Researcher: What is the target, and where does the binder sit on it?

Modeller: It is the small subunit swivel domain of an aconitase A/isopropylmalate dehydratase family protein from Thermoplasmatales; the sequence may be one domain of a longer protein. The binder is a 72-residue minibinder. Every effect reported here rests on the interface score of a structure prediction model, so poses and outcomes alike are computed, not measured.

Researcher: These are the two starting sequences.
Target: MNNINGRVWIFGDDINTDLMYPQICYTLPQEEKPYHAMEANRPGWAGMVRKGDIIIGGRNFGTGSSRPAADNLKNLGIVCVIAESINGLFLRNAVNSGLPALEIHGISGIAREGDTIVIDFVNSIIKNARTEEMINFKPLPAFLMEIIENGGIINILKNKGMLGKPL
Starting binder: MEKRVILTEDEFLDFTNELLEEIMDLEDVDLEFELIKKPGEFLGVENKDGEPAIAKAMILNDDGSIEFIFEV

Co-folded model of the target and the binder:
Amino acid sequence: MNNINGRVWIFGDDINTDLMYPQICYTLPQEEKPYHAMEANRPGWAGMVRKGDIIIGGRNFGTGSSRPAADNLKNLGIVCVIAESINGLFLRNAVNSGLPALEIHGISGIAREGDTIVIDFVNSIIKNARTEEMINFKPLPAFLMEIIENGGIINILKNKGMLGKPL
Amino acid sequence: MEKRVILTEDEFLDFTNELLEEIMDLEDVDLEFELIKKPGEFLGVENKDGEPAIAKAMILNDDGSIEFIFEV
């Protein structure tokens, strides 16, 4: 997977799926859903996101019910989520949506909001472009990275020729 | 003989999440093989011998649902 470099948004602990995918999203057209992400936590934030931005969260990122939260963040333009700890259900949903999600202890100390970080998946290193500080991370298993690189579970199935279409 | 089972988009998301939870710690995962083998177990579809049926096709419908076709 190629390096990701992007502008960082800093969020705290306990960012749950209700925050990432608010209840109103169930009633909205798909193209409108992403613009409501994080509204209860950080009003107006979704309007400030640019394609290529990165989220850094604290502990317990992605707790809560099974909502399509990772897909909502990806559709807004988020290219990676990094957190001190990540809920397993959210991690698997992020993989299925083609959104890399990295659990990295100590990540909160290496970047300020608005910094650019570079994520090197080959060497499993994150570097802050401003400070040049580096932190190592445990790589995801290769088959999960393959799903992510293909853009998620539906896309990898399409690319492998495993999905038919109605006639 | 074929049997068809349709999962809504949400049901398919749940299935794939459970599949990943089961296989993410395994070495040398073959995702194509797991997606042929596991749906019968997950959905409770059995062949004539009482074993989990093998998925012979998956169809993505326009509404986002996934239709499994099993050899039974």

Modeller: The site on the target is largely greasy. One helical stretch supplies L89, R92, N93, V95 and N96; another supplies F143, L144, E146 and I147. Beyond them lie I153, I154, I156, L157, K158 and K160, then a loop with M162, L163, G164 and K165. Nonpolar side chains dominate, with positive charge at R92 and the lysines, and a negative one at E146.

In the starting pose, binder helix 1 lies along R92, N96 and F143, with N17 hydrogen bonding and E21 forming a salt bridge to R92. Helix 2 faces I147, I156, L157 and M162, and strand 2 runs beside L163 and G164. This design is the first incumbent.

Researcher: Begin with helix 1. What does the replacement L20A do?

Modeller: It ranks far lower, so the incumbent stays. L20 packs on target R92, V95 and L144; A20 keeps only R92. Nearby, N17 loses its hydrogen bonds to R92 and the backbone of L89, and gains one to N96. The likely reason is that alanine is too small to hold L144 as leucine does.

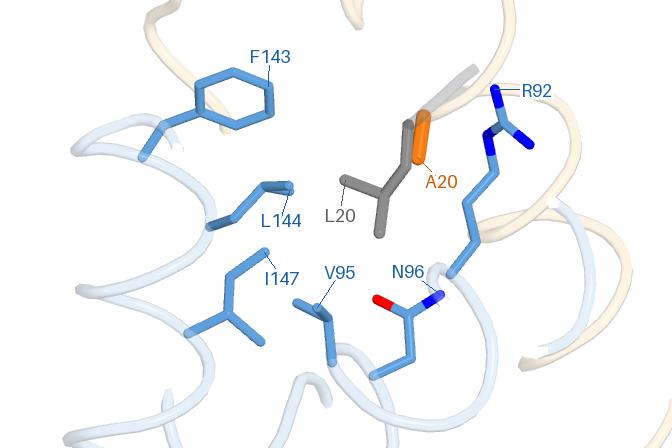
Binder L20A, old side chain gray and new one orange, near target R92, V95, N96, F143, L144 and I147 in blue. In every panel, a dashed line is a polar contact in that particular model; only those that persist from model to model count as bonds in the text.

Researcher: Next round: F12L on helix 1 plus E32I on helix 2.

Modeller: The pair is predicted to impair binding, and the incumbent is unchanged. L12 still packs on target I154, as F12 does. I32 trades K160 and M162 for I153. The whole pose shifts: N17 loses hydrogen bonds to R92 and the L89 backbone, while E9 finds new polar partners in target Y21, Q30 and K33. E32I removes a negative charge near K160, which may contribute, but the round cannot divide the loss between the two replacements.

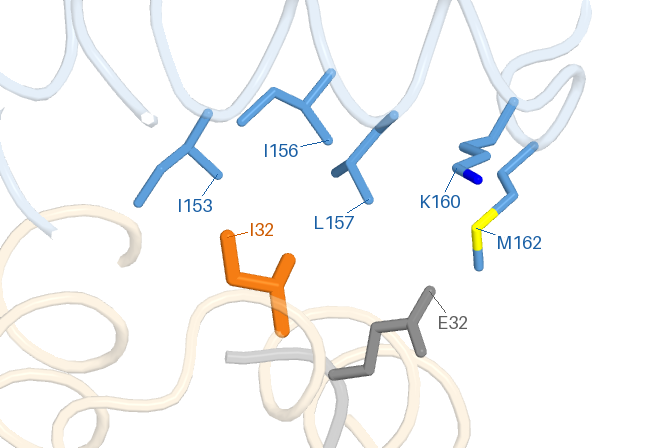
Binder E32I, with target I153, I156, L157, K160 and M162.

Researcher: What about N17D, again on helix 1?

Modeller: It ranks lower, and the incumbent holds. N17 hydrogen bonds to target R92, N93 and the backbone of L89, and its own backbone bonds to R92 as well. D17 gives these up for a salt bridge with R92, while E21 loses its own. An inference: one charge pair merely replaces another, and the hydrogen bonds go uncompensated.

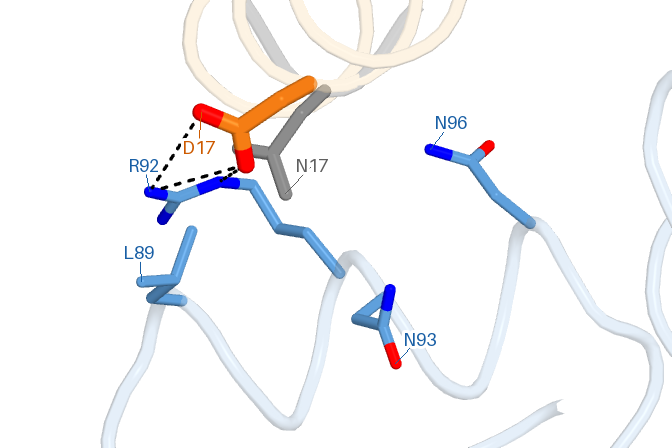
Binder N17D, with target L89, R92, N93 and N96.

Researcher: Now helix 2, with I36F.

Modeller: This one is predicted to improve binding, so it is carried forward and F36 joins the incumbent. I36 has no steady contact with the target; F36 packs on M162. E9 now packs on I154, and the backbone of L13 hydrogen bonds to N96, though E32 loses K160. Phenylalanine is larger, which probably lets it meet nonpolar M162 where isoleucine does not.

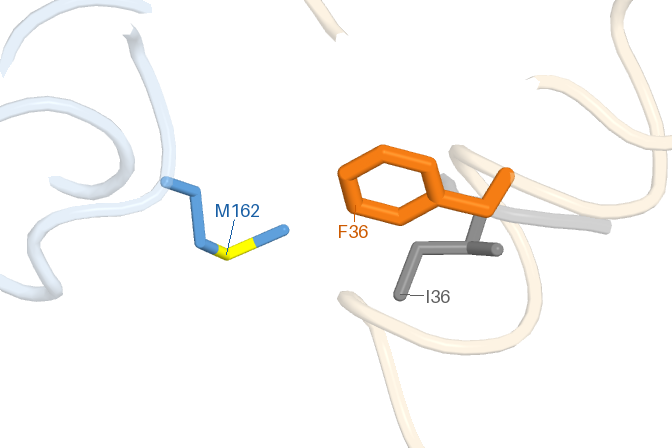
Binder I36F, with target M162.

Researcher: E9Q, near the start of helix 1?

Modeller: No real change in rank, so E9 stays. The contact with target I154 thins to a marginal one. Since I154 is nonpolar, it offers the glutamate's charge no partner, which may be why losing that charge costs so little.

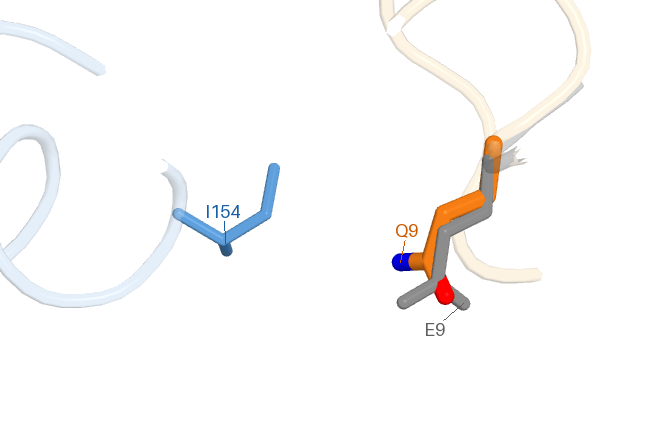
Binder E9Q, with target I154.

Researcher: Then D14G and E21D together, both on helix 1.

Modeller: The complex is predicted to be about as stable as before, and neither replacement is kept. D14 has only a marginal contact with target S66, which G14 drops. D21 keeps both the packing and the salt bridge with R92, and L13 gains I154. Aspartate carries the same negative charge as glutamate, a plausible reason for the small effect at that position.

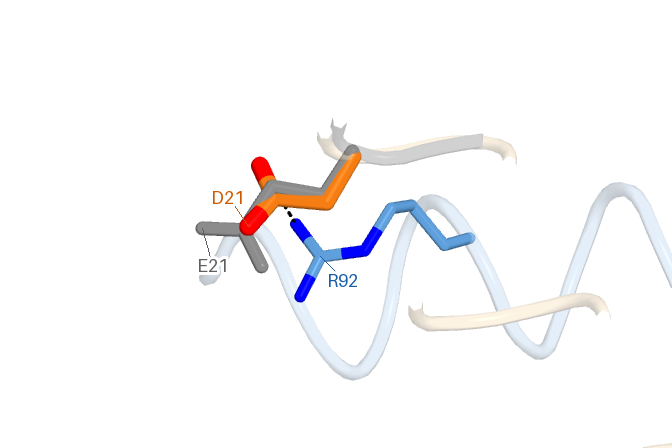
Binder E21D, with target R92.

Researcher: Another pair: T16A on helix 1 with M58I on strand 2.

Modeller: Together they are predicted to stabilize the complex, and both enter the incumbent. T16's hydrogen bond to target N96 gives way to one from the backbone of A16, and the packing on I153 remains. I58 leaves M162 for L157 and L163, and its backbone pairing moves from G164 to L163. F12 gains I153 and L13 gains I154, while L35 loses L157. The added nonpolar contact may account for the gain, but this round cannot say which replacement earns it.

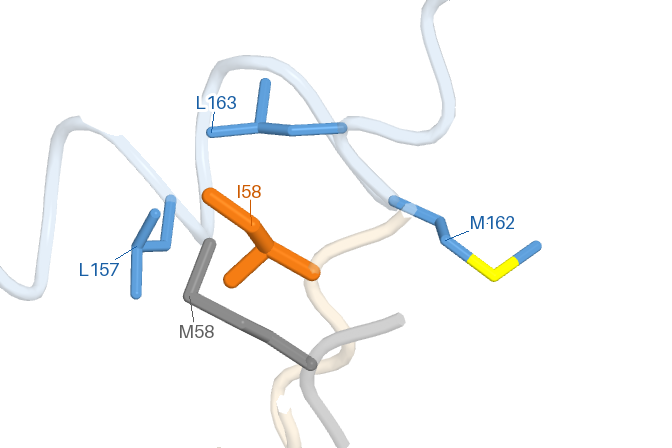
Binder M58I, with target L157, M162 and L163.

Researcher: E9L on helix 1 and L31F on helix 2, tried together?

Modeller: They rank lower as a pair, and the incumbent stays. Both new side chains do make contacts: L9 packs on target I154, and F31 on F143, I147 and I153. Their neighbours pay, however: L13 loses I154, L20 loses I147 and F36 loses K165. Perhaps the bulkier groups displace side chains that already fit, though the two effects are not separated.

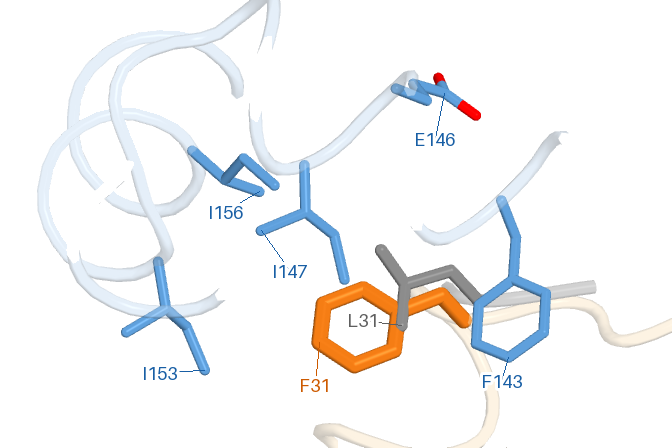
Binder L31F, with target F143, E146, I147, I153 and I156.

Researcher: Suppose I58M puts methionine back on strand 2.

Modeller: That is predicted to impair binding, so I58 remains. M58 packs on target L157 but loses both the packing on L163 and the backbone hydrogen bond there. Because this replacement stands alone, it shows that isoleucine is favored at 58 once A16 is present. The lost contact with nonpolar L163 is the likeliest reason.

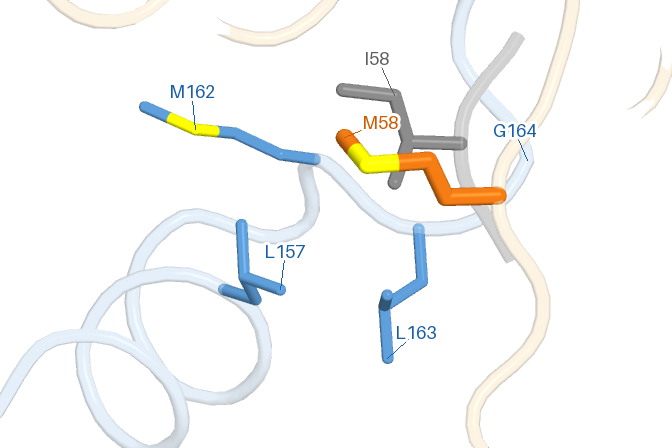
Binder I58M, with target L157, M162, L163 and G164.

Researcher: N17D returns, this time with I23V, also on helix 1.

Modeller: The pair ranks level with the incumbent, which is kept. D17 again swaps its hydrogen bonds for a salt bridge with target R92, but here E21 keeps its own. V23 still packs on F143. D14 gains a salt bridge with R67, while L20 loses L144 and I147 and the backbone of A16 loses N96. The extra charge pairs may offset what is lost; whether I23V helps cannot be told.

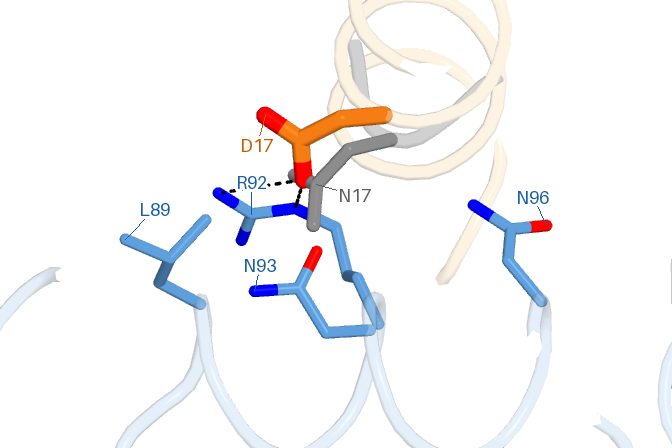
Binder N17D, in the round with I23V, with target L89, R92, N93 and N96.

Researcher: And I23L, on its own?

Modeller: It ranks higher, so L23 is carried forward in a new incumbent. The residue packs on target F143 before and after. Around it, L20 gains F143 and L31 gains I156, although E32 now sits close to E146, a pairing of like charges. Leucine and isoleucine match in size and polarity, so the difference presumably lies in side-chain shape.

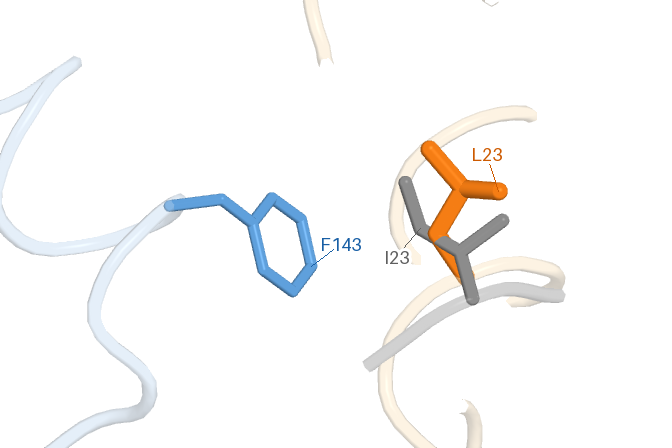
Binder I23L, with target F143.

Researcher: Move to strand 3: I69P.

Modeller: It is predicted to destabilize the complex severely, and the incumbent stays. I69 has no steady contact with the target, yet with P69 the model can no longer place the binder with confidence. Proline lacks the backbone hydrogen that strands use for pairing, so the damage probably lies in the binder's own fold.

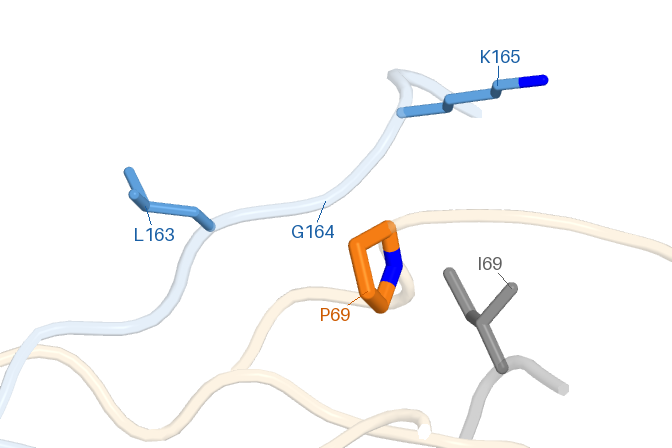
Binder I69P, the variant laid onto the earlier design's pose, with target L163, G164 and K165.

Researcher: N17Y on helix 1, alongside V29N in the loop between the helices?

Modeller: The pair ranks far lower; neither is kept. Y17 has only marginal contact with target R92, N93 and N96, and every hydrogen bond of N17 is gone. E21 also loses its salt bridge with R92, and L31 loses I156. N29 still packs on F143. A large aromatic ring is a poor substitute for a small polar amide, which fits the loss at 17, but V29N may contribute too.

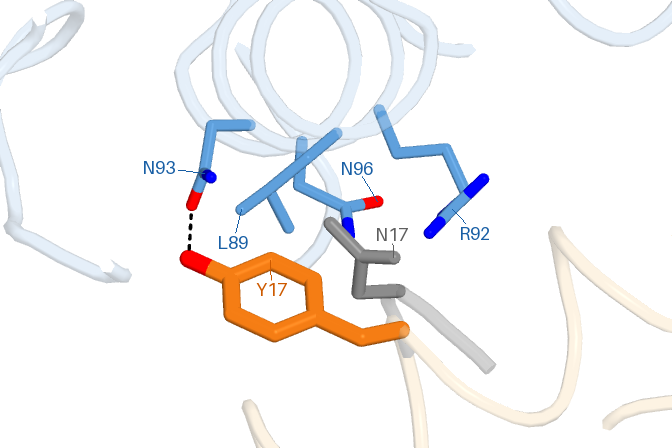
Binder N17Y, with target L89, R92, N93 and N96.

Researcher: Two on helix 1 again: L20Y plus L23V.

Modeller: They are predicted to impair binding, and the incumbent is unchanged. Y20 keeps most of leucine's contacts, loses target V95 and adds a hydrogen bond to N96. V23 still packs on F143. Elsewhere, E9 and L13 lose I154, and A16 loses I153. Tyrosine's bulk may disturb that nonpolar packing, but valine's smaller size could matter as well, and the round does not separate them.

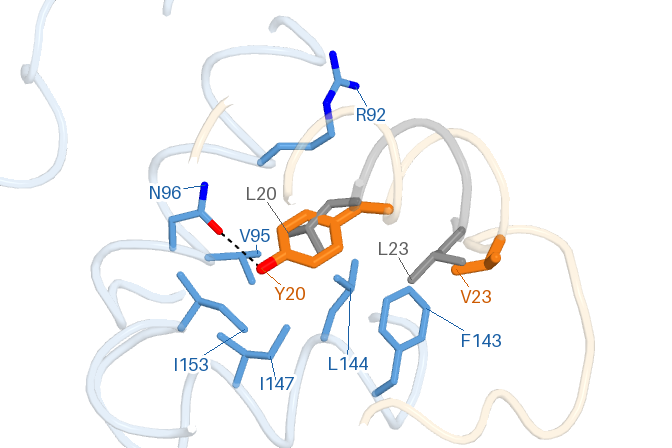
Binder L20Y and L23V, with target R92, V95, N96, F143, L144, I147 and I153.

Researcher: V29A in the loop, with E67D on strand 3?

Modeller: This combination ranks lower, so V29 and E67 stay. A29 still packs on target F143, and residue 67 has no steady contact either way. E9 loses I154 and M24 loses R92, while L31 gains I153. Alanine offers F143 less nonpolar surface, a reasonable suspicion rather than a proven cause, since E67D comes along.

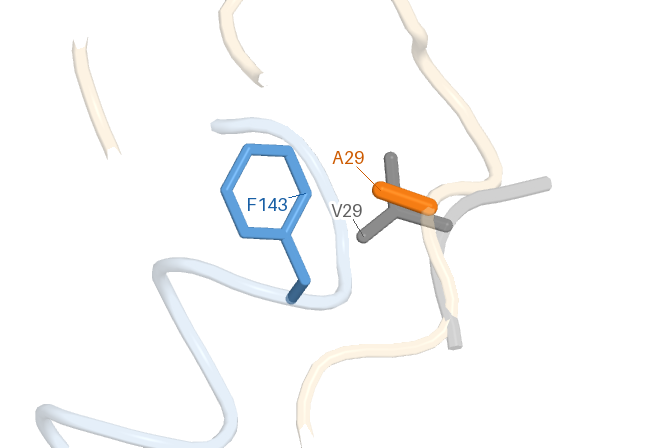
Binder V29A, with target F143.

Researcher: What of E2L, on strand 1?

Modeller: It makes next to no difference, and the incumbent keeps E2. Neither side chain has a steady contact with the target, which probably explains why exchanging charge for grease hardly registers.

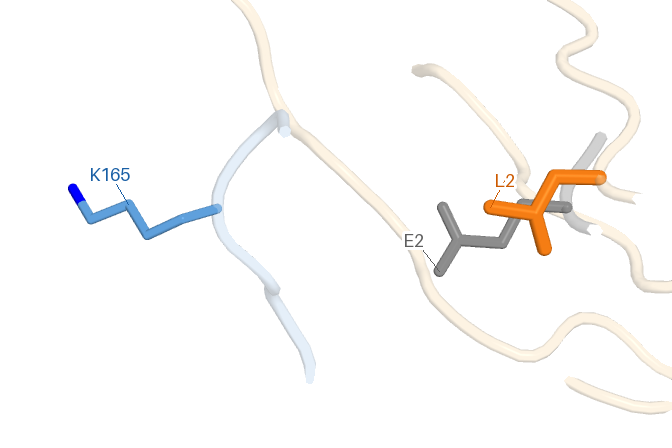
Binder E2L, with target K165.

Researcher: Back to position 20 on helix 1, now with L20T.

Modeller: The predicted binding holds about level, so L20 remains. The incumbent's leucine packs on target R92, V95, N96, F143, L144 and I147. T20 keeps F143 and L144 and adds a hydrogen bond to N96, while M24 loses R92. That new polar bond may make up for the lost packing. A20, tried in the starting design, loses L144 and has no such bond.

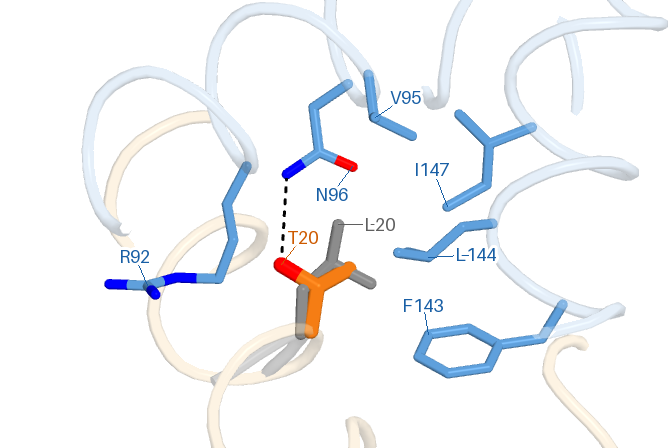
Binder L20T, with target R92, V95, N96, F143, L144 and I147.

Researcher: L60F, on strand 2?

Modeller: It is predicted to destabilize the complex, and L60 stays. F60 keeps target K158 and adds I154, so its own contacts do not explain the drop. Elsewhere, L31 loses I156, and E32 no longer sits close to E146. The larger ring may upset neighbouring packing, but that is a tentative reading.

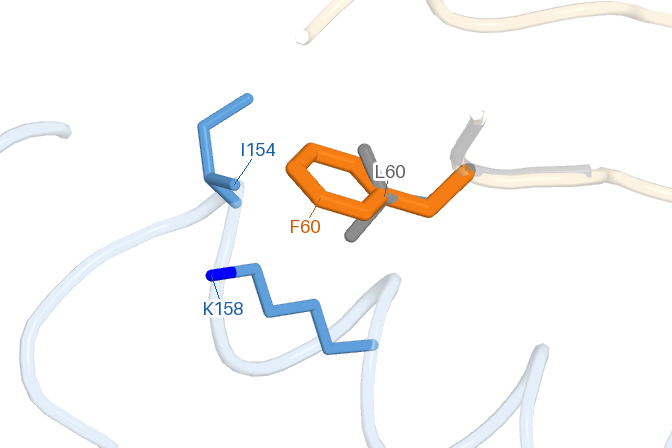
Binder L60F, with target I154 and K158.

Researcher: And L60F combined with A16V on helix 1?

Modeller: The pair ranks far lower, and the incumbent stands. V16 packs on target N96 as well as I153, and F60 reaches I154, L157, K158 and L163. Against that, E9 loses I154, and L20 loses V95 and N96. L60F alone costs less than the pair, so V16 probably adds harm, perhaps because its extra bulk crowds the helix.

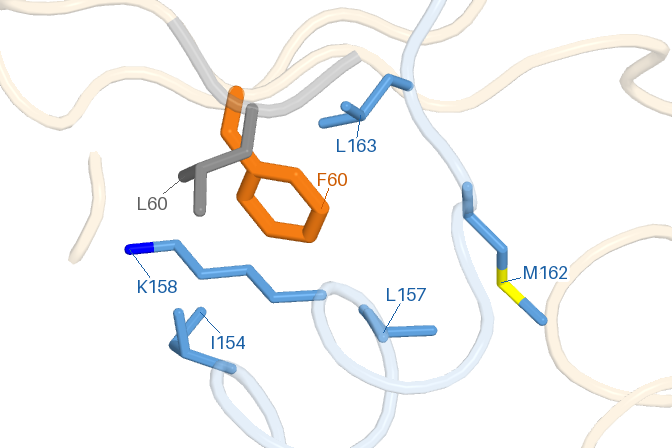
Binder L60F, in the round with A16V, with target I154, L157, K158, M162 and L163.

Researcher: Which design stands as the best overall?

Modeller: The one reached with I23L, carrying T16A, I23L, I36F and M58I. It ranks far higher than the starting design, and its predicted interface is confident. One caution: F36 has no listed contact in this final pose, so the M162 contact seen when it entered may not be its lasting role.
Final binder: MEKRVILTEDEFLDFANELLEELMDLEDVDLEFELFKKPGEFLGVENKDGEPAIAKAIILNDDGSIEFIFEV

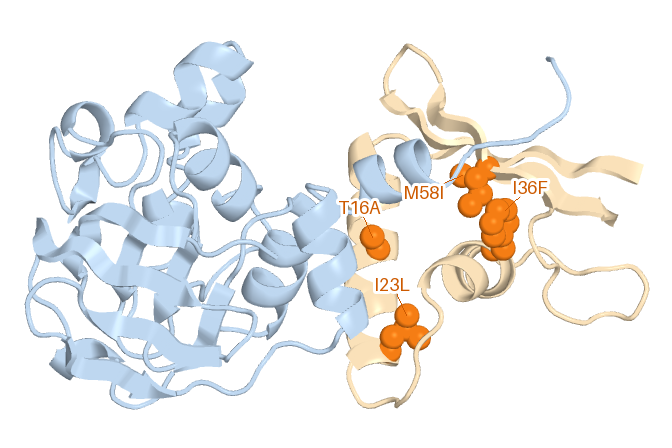
The whole final complex, target pale blue and binder pale orange, with the side chains that differ from the start as orange spheres.

Researcher: So what does this target want from a binder?

Modeller: The predictions favor a greasy helix 1 with a few well-placed polar groups.

Position 20 should reach target F143 and L144. Leucine does so, threonine holds level with help from N96, and alanine falls far short. At 23, leucine is favored over isoleucine against F143. At 16, alanine sits well by I153; it entered alongside M58I, so its own share is unproven, and valine looks risky.

N17 is best kept for its hydrogen bonds to R92, N93 and the L89 backbone. Aspartate alone ranks lower in the starting design, though it breaks even later beside I23V; tyrosine appears only in a pair that does badly. At 21, a negative charge answers R92, and aspartate seems to serve about as well as glutamate.

On strand 2, isoleucine at 58 is favored over methionine, beside L157 and L163, and leucine at 60 over phenylalanine. On helix 2, phenylalanine at 36 is favored over isoleucine. Valine at 29 looks worth keeping against F143, though both replacements there came with a partner.

What to avoid: proline in strand 3, even away from the target, and extra bulk added just to gain contacts. Several larger side chains touch more of the target and still rank lower, apparently because their neighbours lose their hold.